# Fitting a minibinder to a BioF2-like acetyltransferase domain

The binder covers a target surface made of a helix, nearby loops and strands rich in aromatic side chains. The target is a BioF2-like acetyltransferase domain-containing protein from Candidatus Methanoperedens nitroreducens, and the binder has 63 residues. All structures and binding changes here are computed, not measured.

Target sequence: MLSNKFRKNLRKGEKNIKKKIGNIEFKKFPTTNSLEKNLNDFWKMHQKKMNYQDVPGLSETQKGFLTDVAEKFAQNGWLNLSFLDVNGQHVSGVLGFEYSGKYYYYQTAFDPNYSYSLVIFIYYIS

Starting binder: EEEELEKELEEEEKFKKAFYELYQKAWNRYKDNPKKFKEAIELMKEIVDAAGFDFEEILKEFQ

Co-folded model of the target and the binder:
């Protein structure tokens, strides 16, 4: 259970972000519709995150395989490809999967210019 | 109940079959590049294990 201080800090952070940056939307793309485009957007943001953190990113082979997984999972209803949008732009996201109502594998991404967005994104997905 | 159990077993089989098909796709794509094949399969194993299945047993079941 989250502490009262921790929950208060989360609400304060969200309020400050809405005040500073405006319109926030959470979007899901669980199907094959526009999947190639949305995956490409996710991988670009993922690489920016890895570069920002000074860590090697996923290889092209690894991204290709996860793309194959995402396509197969979208066909079966197991894909969670989700984004947090700020003024119409993807600023954070998750590529993961759901099976039997449980969420148990994922990659995360965020735009380093919107690093505060991860706090909001975690709030929406928790 | 018995109907809910049947749906769960059916979904489980779909999941295992989906991974076997992804294994076959990785083989067809990377069979001439052992390093790339290994990268794909290690990632597949991570995903399968996270879902609560045994990667080796899925391969045996569908071979």
């Amino acid at each position: 259970m989250l502490s009262n201080k921790f929950r208060k800090n989360l609400r304060k952070g969200e309020k400050n972000i809405k005040k500073k940056i405006g319109n926030i939307e959470f979007k899901k793309f669980p199907t094959t519709n526009s999947l190639e485009k949305n995956l490409n957007d996710f991988w670009k943001m993922h690489q920016k995150k890895m570069n920002y953190q000074d860590v090697p990113g996923l290889s092209e082979t690894q991204k290709g395989f996860l793309t194959d997984v995402a396509e197969k999972f979208a066909q079966n209803g197991w894909l969670n490809l989700s984004f947090l949008d700020v003024n119409g732009q993807h600023v954070s996201g998750v590529l993961g999967f759901e099976y039997s109502g449980k969420y148990y594998y994922y990659q995360t991404a965020f735009d380093p210019n919107y690093s505060y967005s991860l706090v909001i994104f975690i709030y929406y997905i928790s | 109940e018995e109907e809910e159990l049947e749906k769960e077993l059916e979904e489980e089989e779909k999941f295992k079959k989906a991974f076997y098909e992804l294994y076959q796709k990785a083989w067809n794509r990377y069979k001439d590049n052992p390093k790339k094949f290994k990268e794909a399969i290690e990632l597949m194993k991570e995903i399968v294990d996270a879902a609560g299945f045994d990667f080796e047993e899925i391969l045996k079941e569908f071979q």

Binder helix 1 lies against the target's D68, K72, F73, W78 and Y99, while helix 2 reaches the target's T61, F65, V69 and F97. Each variant carries substitutions in the binder and is compared with the baseline, the best design so far.

## A18→T + E46→Q

Problem: Is A18→T + E46→Q predicted to improve on the baseline?

Solution: No, they are roughly equal. Like alanine, binder T18 rests against the target's K72 and W78, but it also reaches F73 and hydrogen-bonds to N76. Binder Q46 largely loses the glutamate's contact with target Y105. The new hydrogen bond brings no net gain in this pairing.

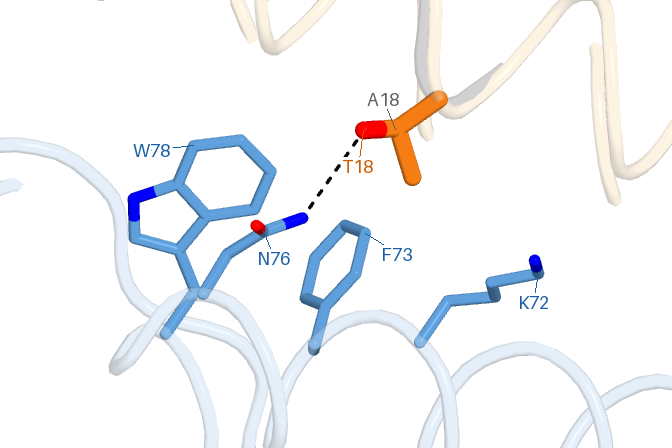
A18→T beside target K72, F73, N76 and W78, with the old side chain gray, the new one orange and target residues blue. The close-ups each come from a single predicted structure, whose polar contacts are dashed; a bond that most other predictions lack is treated as absent in the text.

## K14→R + A50→G

Problem: Does K14→R + A50→G enhance binding?

Solution: No, predicted binding is essentially unaltered. Binder R14 keeps lysine's contact with target W78 and adds a hydrogen bond to target N76. Binder position 50 only grazes target Y104 as either alanine or glycine, so there is probably little contact to lose.

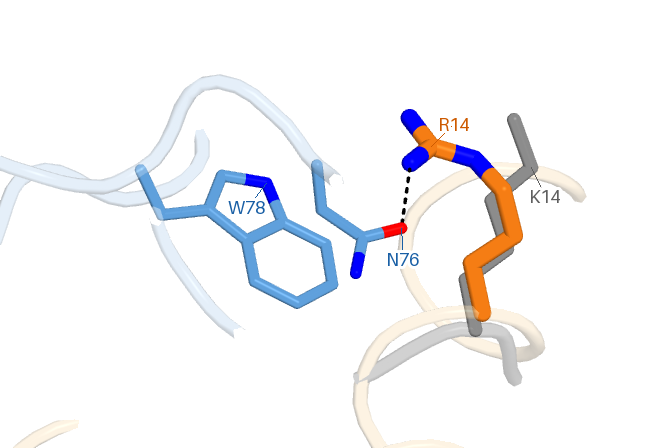
K14→R with target N76 and W78.

## K14→R + K36→E

Problem: Which binds more strongly, K14→R + K36→E or the baseline?

Solution: Neither; the predictions look equivalent. Binder R14 again lies on target W78, this time without the N76 hydrogen bond. Binder position 36 touches target T61 with either charge, suggesting that this contact depends on the side chain's carbon stem.

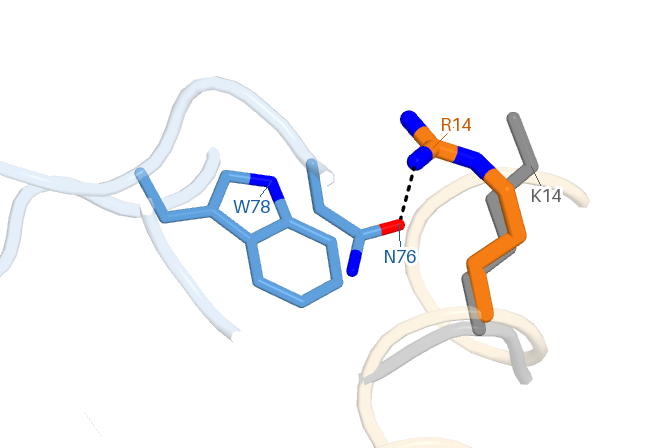
K14→R near target N76 and W78.

## E12→D + L22→F

Problem: What is the predicted effect of E12→D + L22→F on binding?

Solution: Negative. Binder D12 keeps the backbone hydrogen bond to target Y99 and adds another. Binder F22 meets the same target residues as leucine: F65, D68, V69 and K72. However, binder K25 and A40 stop packing against target D68 and F65, respectively. The ring may wedge the surfaces apart, though neither substitution is tested alone.

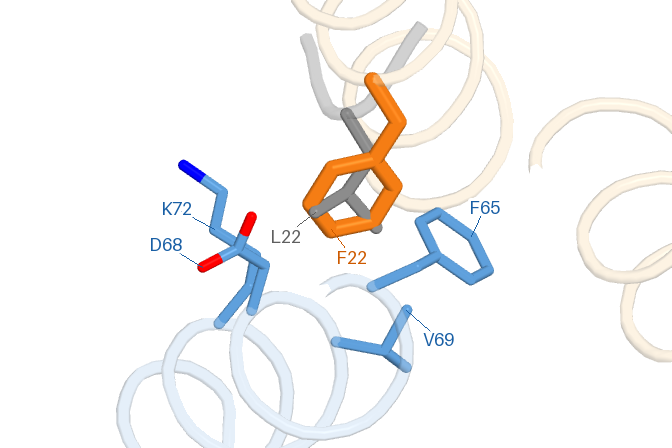
L22→F among target F65, D68, V69 and K72.

## E39→L

Problem: Will the target be bound less tightly after E39→L?

Solution: No, about as tightly, by prediction. Leucine at binder position 39 still touches target T61 but cannot make glutamate's hydrogen bond to target S59. That bond appears dispensable, perhaps because water competes for it.

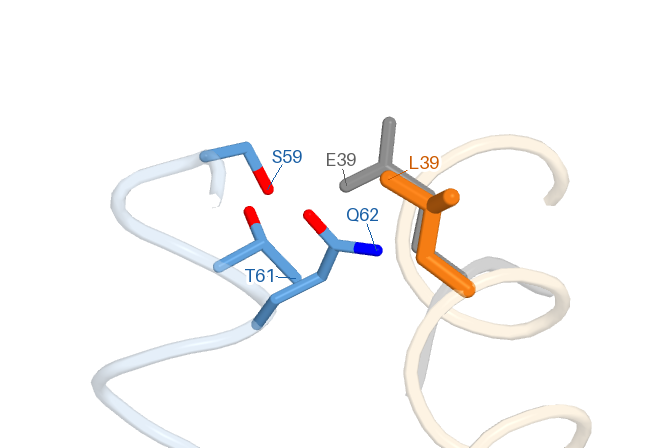
E39→L with target S59, T61 and Q62.

## F19→M + E46→Q

Problem: Is the F19→M + E46→Q variant a stronger binder?

Solution: Yes, it is predicted to be stronger. Binder M19 and Q46 keep their predecessors' target partners, F73 and Y105. Binder A26 gains contact with target F65, while binder F15 and A51 lose theirs with target Y104. Flexible methionine may let the helix settle better, but the contacts offer no clear explanation, and neither substitution can take sole credit. Both enter the baseline.

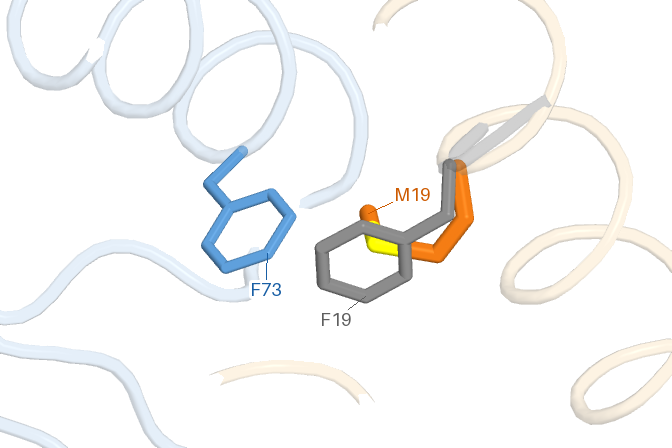
F19→M against target F73.

## Y20→F

Problem: Should we expect Y20→F to improve on the new baseline?

Solution: No, it comes out roughly level. Neither ring at binder position 20 makes lasting contact with the target, so removing the hydroxyl plausibly matters little.

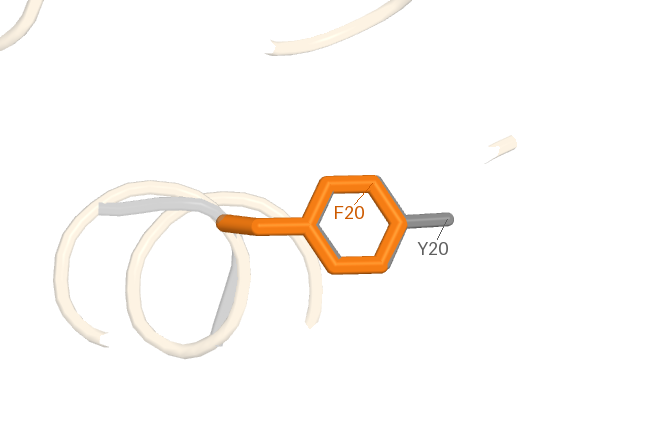
Y20→F, with no target residue close enough to draw.

## E11→L + E21→D

Problem: Does E11→L + E21→D strengthen binding?

Solution: No, computed binding stays about the same. Binder L11 retains its packing and backbone hydrogen bond with target Y99 and adds contact with target W78 and S100. Binder D21, though shorter than glutamate, preserves the salt bridge to target K72. Binder L22 loses touch with target F65, so gains and losses may cancel.

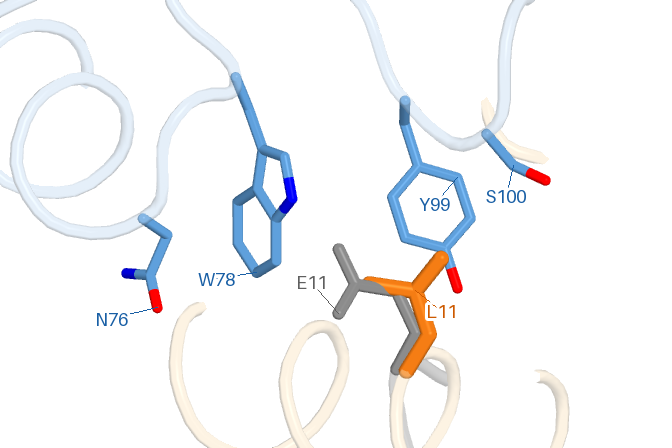
E11→L with target N76, W78, Y99 and S100.

## E12→K

Problem: Rank E12→K against the baseline: which holds the target more strongly?

Solution: Neither, in the model. Binder E12 makes a backbone hydrogen bond to target Y99, whereas K12 only brushes that residue. Both the bond and the negative charge seem optional.

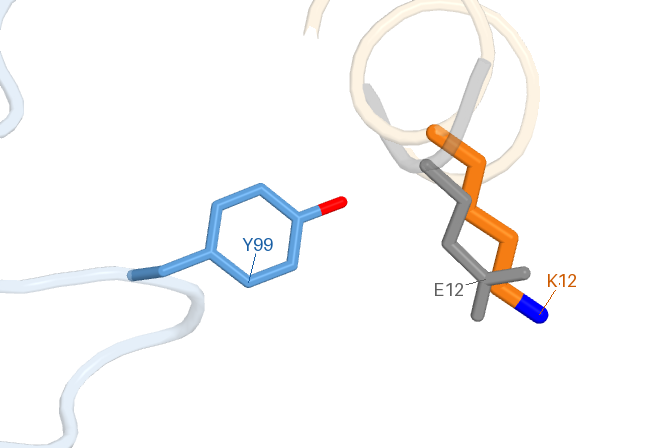
E12→K near target Y99.

## E12→R + L22→R

Problem: What effect is E12→R + L22→R expected to have on binding?

Solution: Strongly negative. Binder R12 keeps the backbone hydrogen bond to target Y99. Binder R22 forms a salt bridge with target D68, but loses leucine's contact with target F65 and brings positive charge close to target K72. Binder R29 also loses its own bridge to D68. Since position 12 tolerates lysine, the likelier cause is a charge at the largely hydrophobic site around binder position 22.

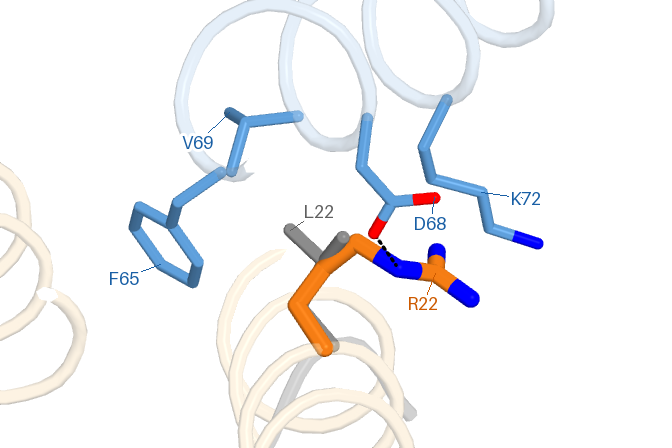
L22→R among target F65, D68, V69 and K72.

## L43→F + F53→M

Problem: Does the binder grip less tightly after L43→F + F53→M?

Solution: Yes, less tightly, the prediction says. Binder F43 keeps leucine's contacts with target F65 and L66 but trades Q62 for V69 and Y106. Binder M53 stays on target Y99. Farther off, binder R29 and Y30 gain contacts, while E11 and E12 lose backbone hydrogen bonds to target Y99 and binder F15 leaves target F73. The binder seems to shift, and either substitution could be responsible.

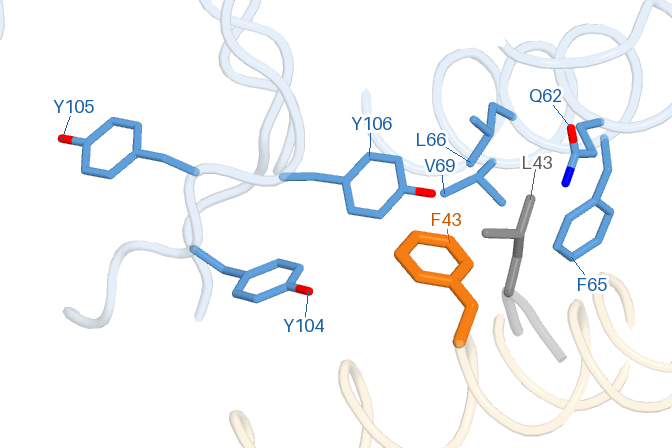
L43→F with target Q62, F65, L66, V69 and Y104 to Y106.

## L43→M

Problem: Does L43→M make a stronger binder?

Solution: No, it is predicted to bind about as well. Binder M43 touches target Q62, F65 and L66 just as leucine does, although binder L22 and A26 lose contact with F65. A flexible hydrophobic side chain of similar size appears to be an adequate stand-in.

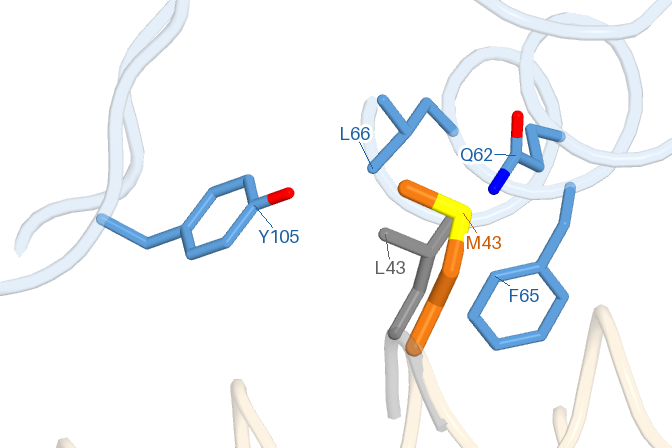
L43→M with target Q62, F65, L66 and Y105.

## E21→L + A26→P

Problem: Is E21→L + A26→P a predicted improvement on the baseline?

Solution: No, it is a large step backward. Binder L21 cannot form glutamate's salt bridge to target K72. Binder P26 still touches target F65, but proline lacks the backbone NH that a helix needs. Binder L22 loses contact with F65, and binder K25 loses its bridge to target D68. A distorted helix 1 would explain this, though the missing K72 bridge may contribute.

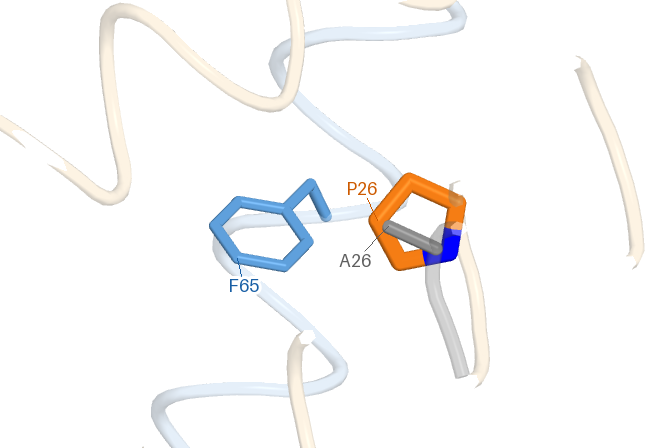
A26→P beside target F65.

## K25→N

Problem: Does K25→N enhance binding to the target?

Solution: No, modelled binding is practically unchanged. Binder K25 lies against target D68 and forms a salt bridge with it, whereas the shorter, neutral asparagine makes no lasting contact. Binder R29 also pairs with D68, which may make the lysine redundant.

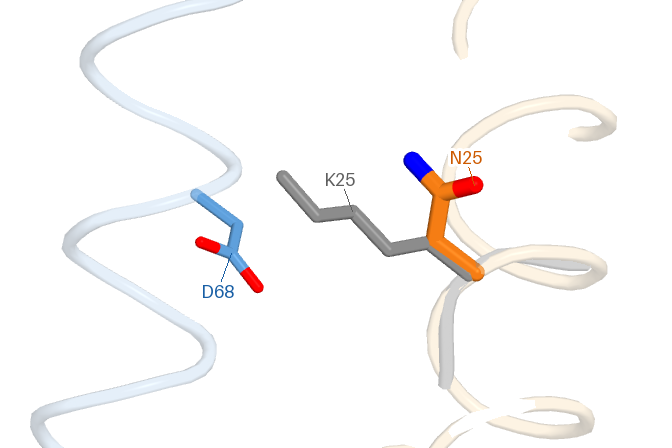
K25→N near target D68.

## A50→M

Problem: Between A50→M and the baseline, which binds more strongly?

Solution: The variant appears stronger in the prediction. Binder A50 hardly reaches target Y104, but methionine extends onto both Y104 and Y106, and binder Q46 also gains contact with Y106. The long nonpolar side chain probably covers aromatic surface that alanine and glycine are too small to use. This substitution joins the baseline.

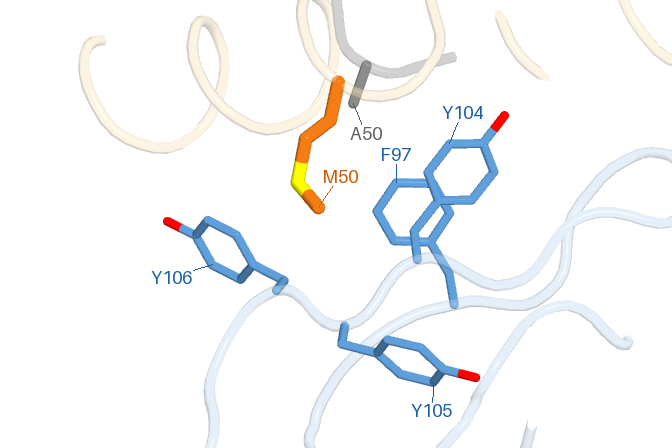
A50→M with target F97, Y104, Y105 and Y106.

## A51→P

Problem: What is the computed effect of A51→P on binding?

Solution: Sharply negative. Binder A51 only skims target F97 and Y104, and proline still skims Y104. Binder Q46 loses contact with target Y106, while binder M50 picks up target F97. With so little direct contact at stake, the likely cause is proline disturbing the end of helix 2.

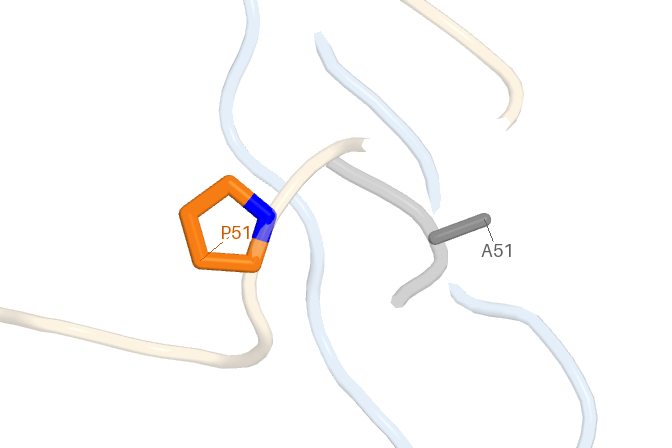
A51→P, with the old binder laid onto the new pose and no target residue close enough to draw.

## The final design

The best design carries F19→M + E46→Q + A50→M. It is predicted to bind better than the starting binder, and its interface is modelled with confidence.

Final binder: EEEELEKELEEEEKFKKAMYELYQKAWNRYKDNPKKFKEAIELMKQIVDMAGFDFEEILKEFQ

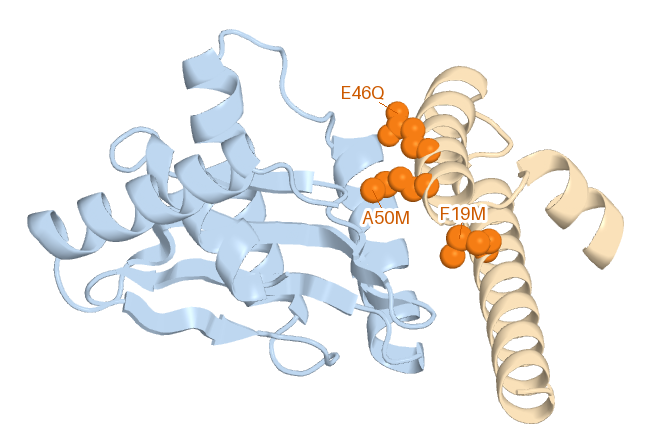
The final complex, with the target pale blue, the binder pale orange and side chains that differ from the start as orange spheres.

## What this target wants

The predictions favor a hydrophobic core on two intact helices. Binder L22 and L43 cover the target helix around F65, and both seem to suit medium-sized aliphatic side chains: leucine at 22, leucine or methionine at 43. Binder F15 and I47 bridge aromatic target residues, including F73, though neither is varied here.

The clearest gain comes from methionine at binder position 50, reaching target Y104 and Y106. Binder M19, against target F73, and Q46, which hydrogen-bonds to Y106 in the final model, are favored as a pair.

The polar rim is more forgiving. Binder positions 12, 25 and 39 can each give up a hydrogen bond or salt bridge with little predicted change. An acid at binder position 21 is worth keeping opposite target K72, although its contribution is not isolated.

The predictions argue against proline in either helix, arginine at binder position 22, and aromatic rings at 22 or 43. Of these, only proline at 51 is tested alone, so the other warnings are inferences from paired substitutions.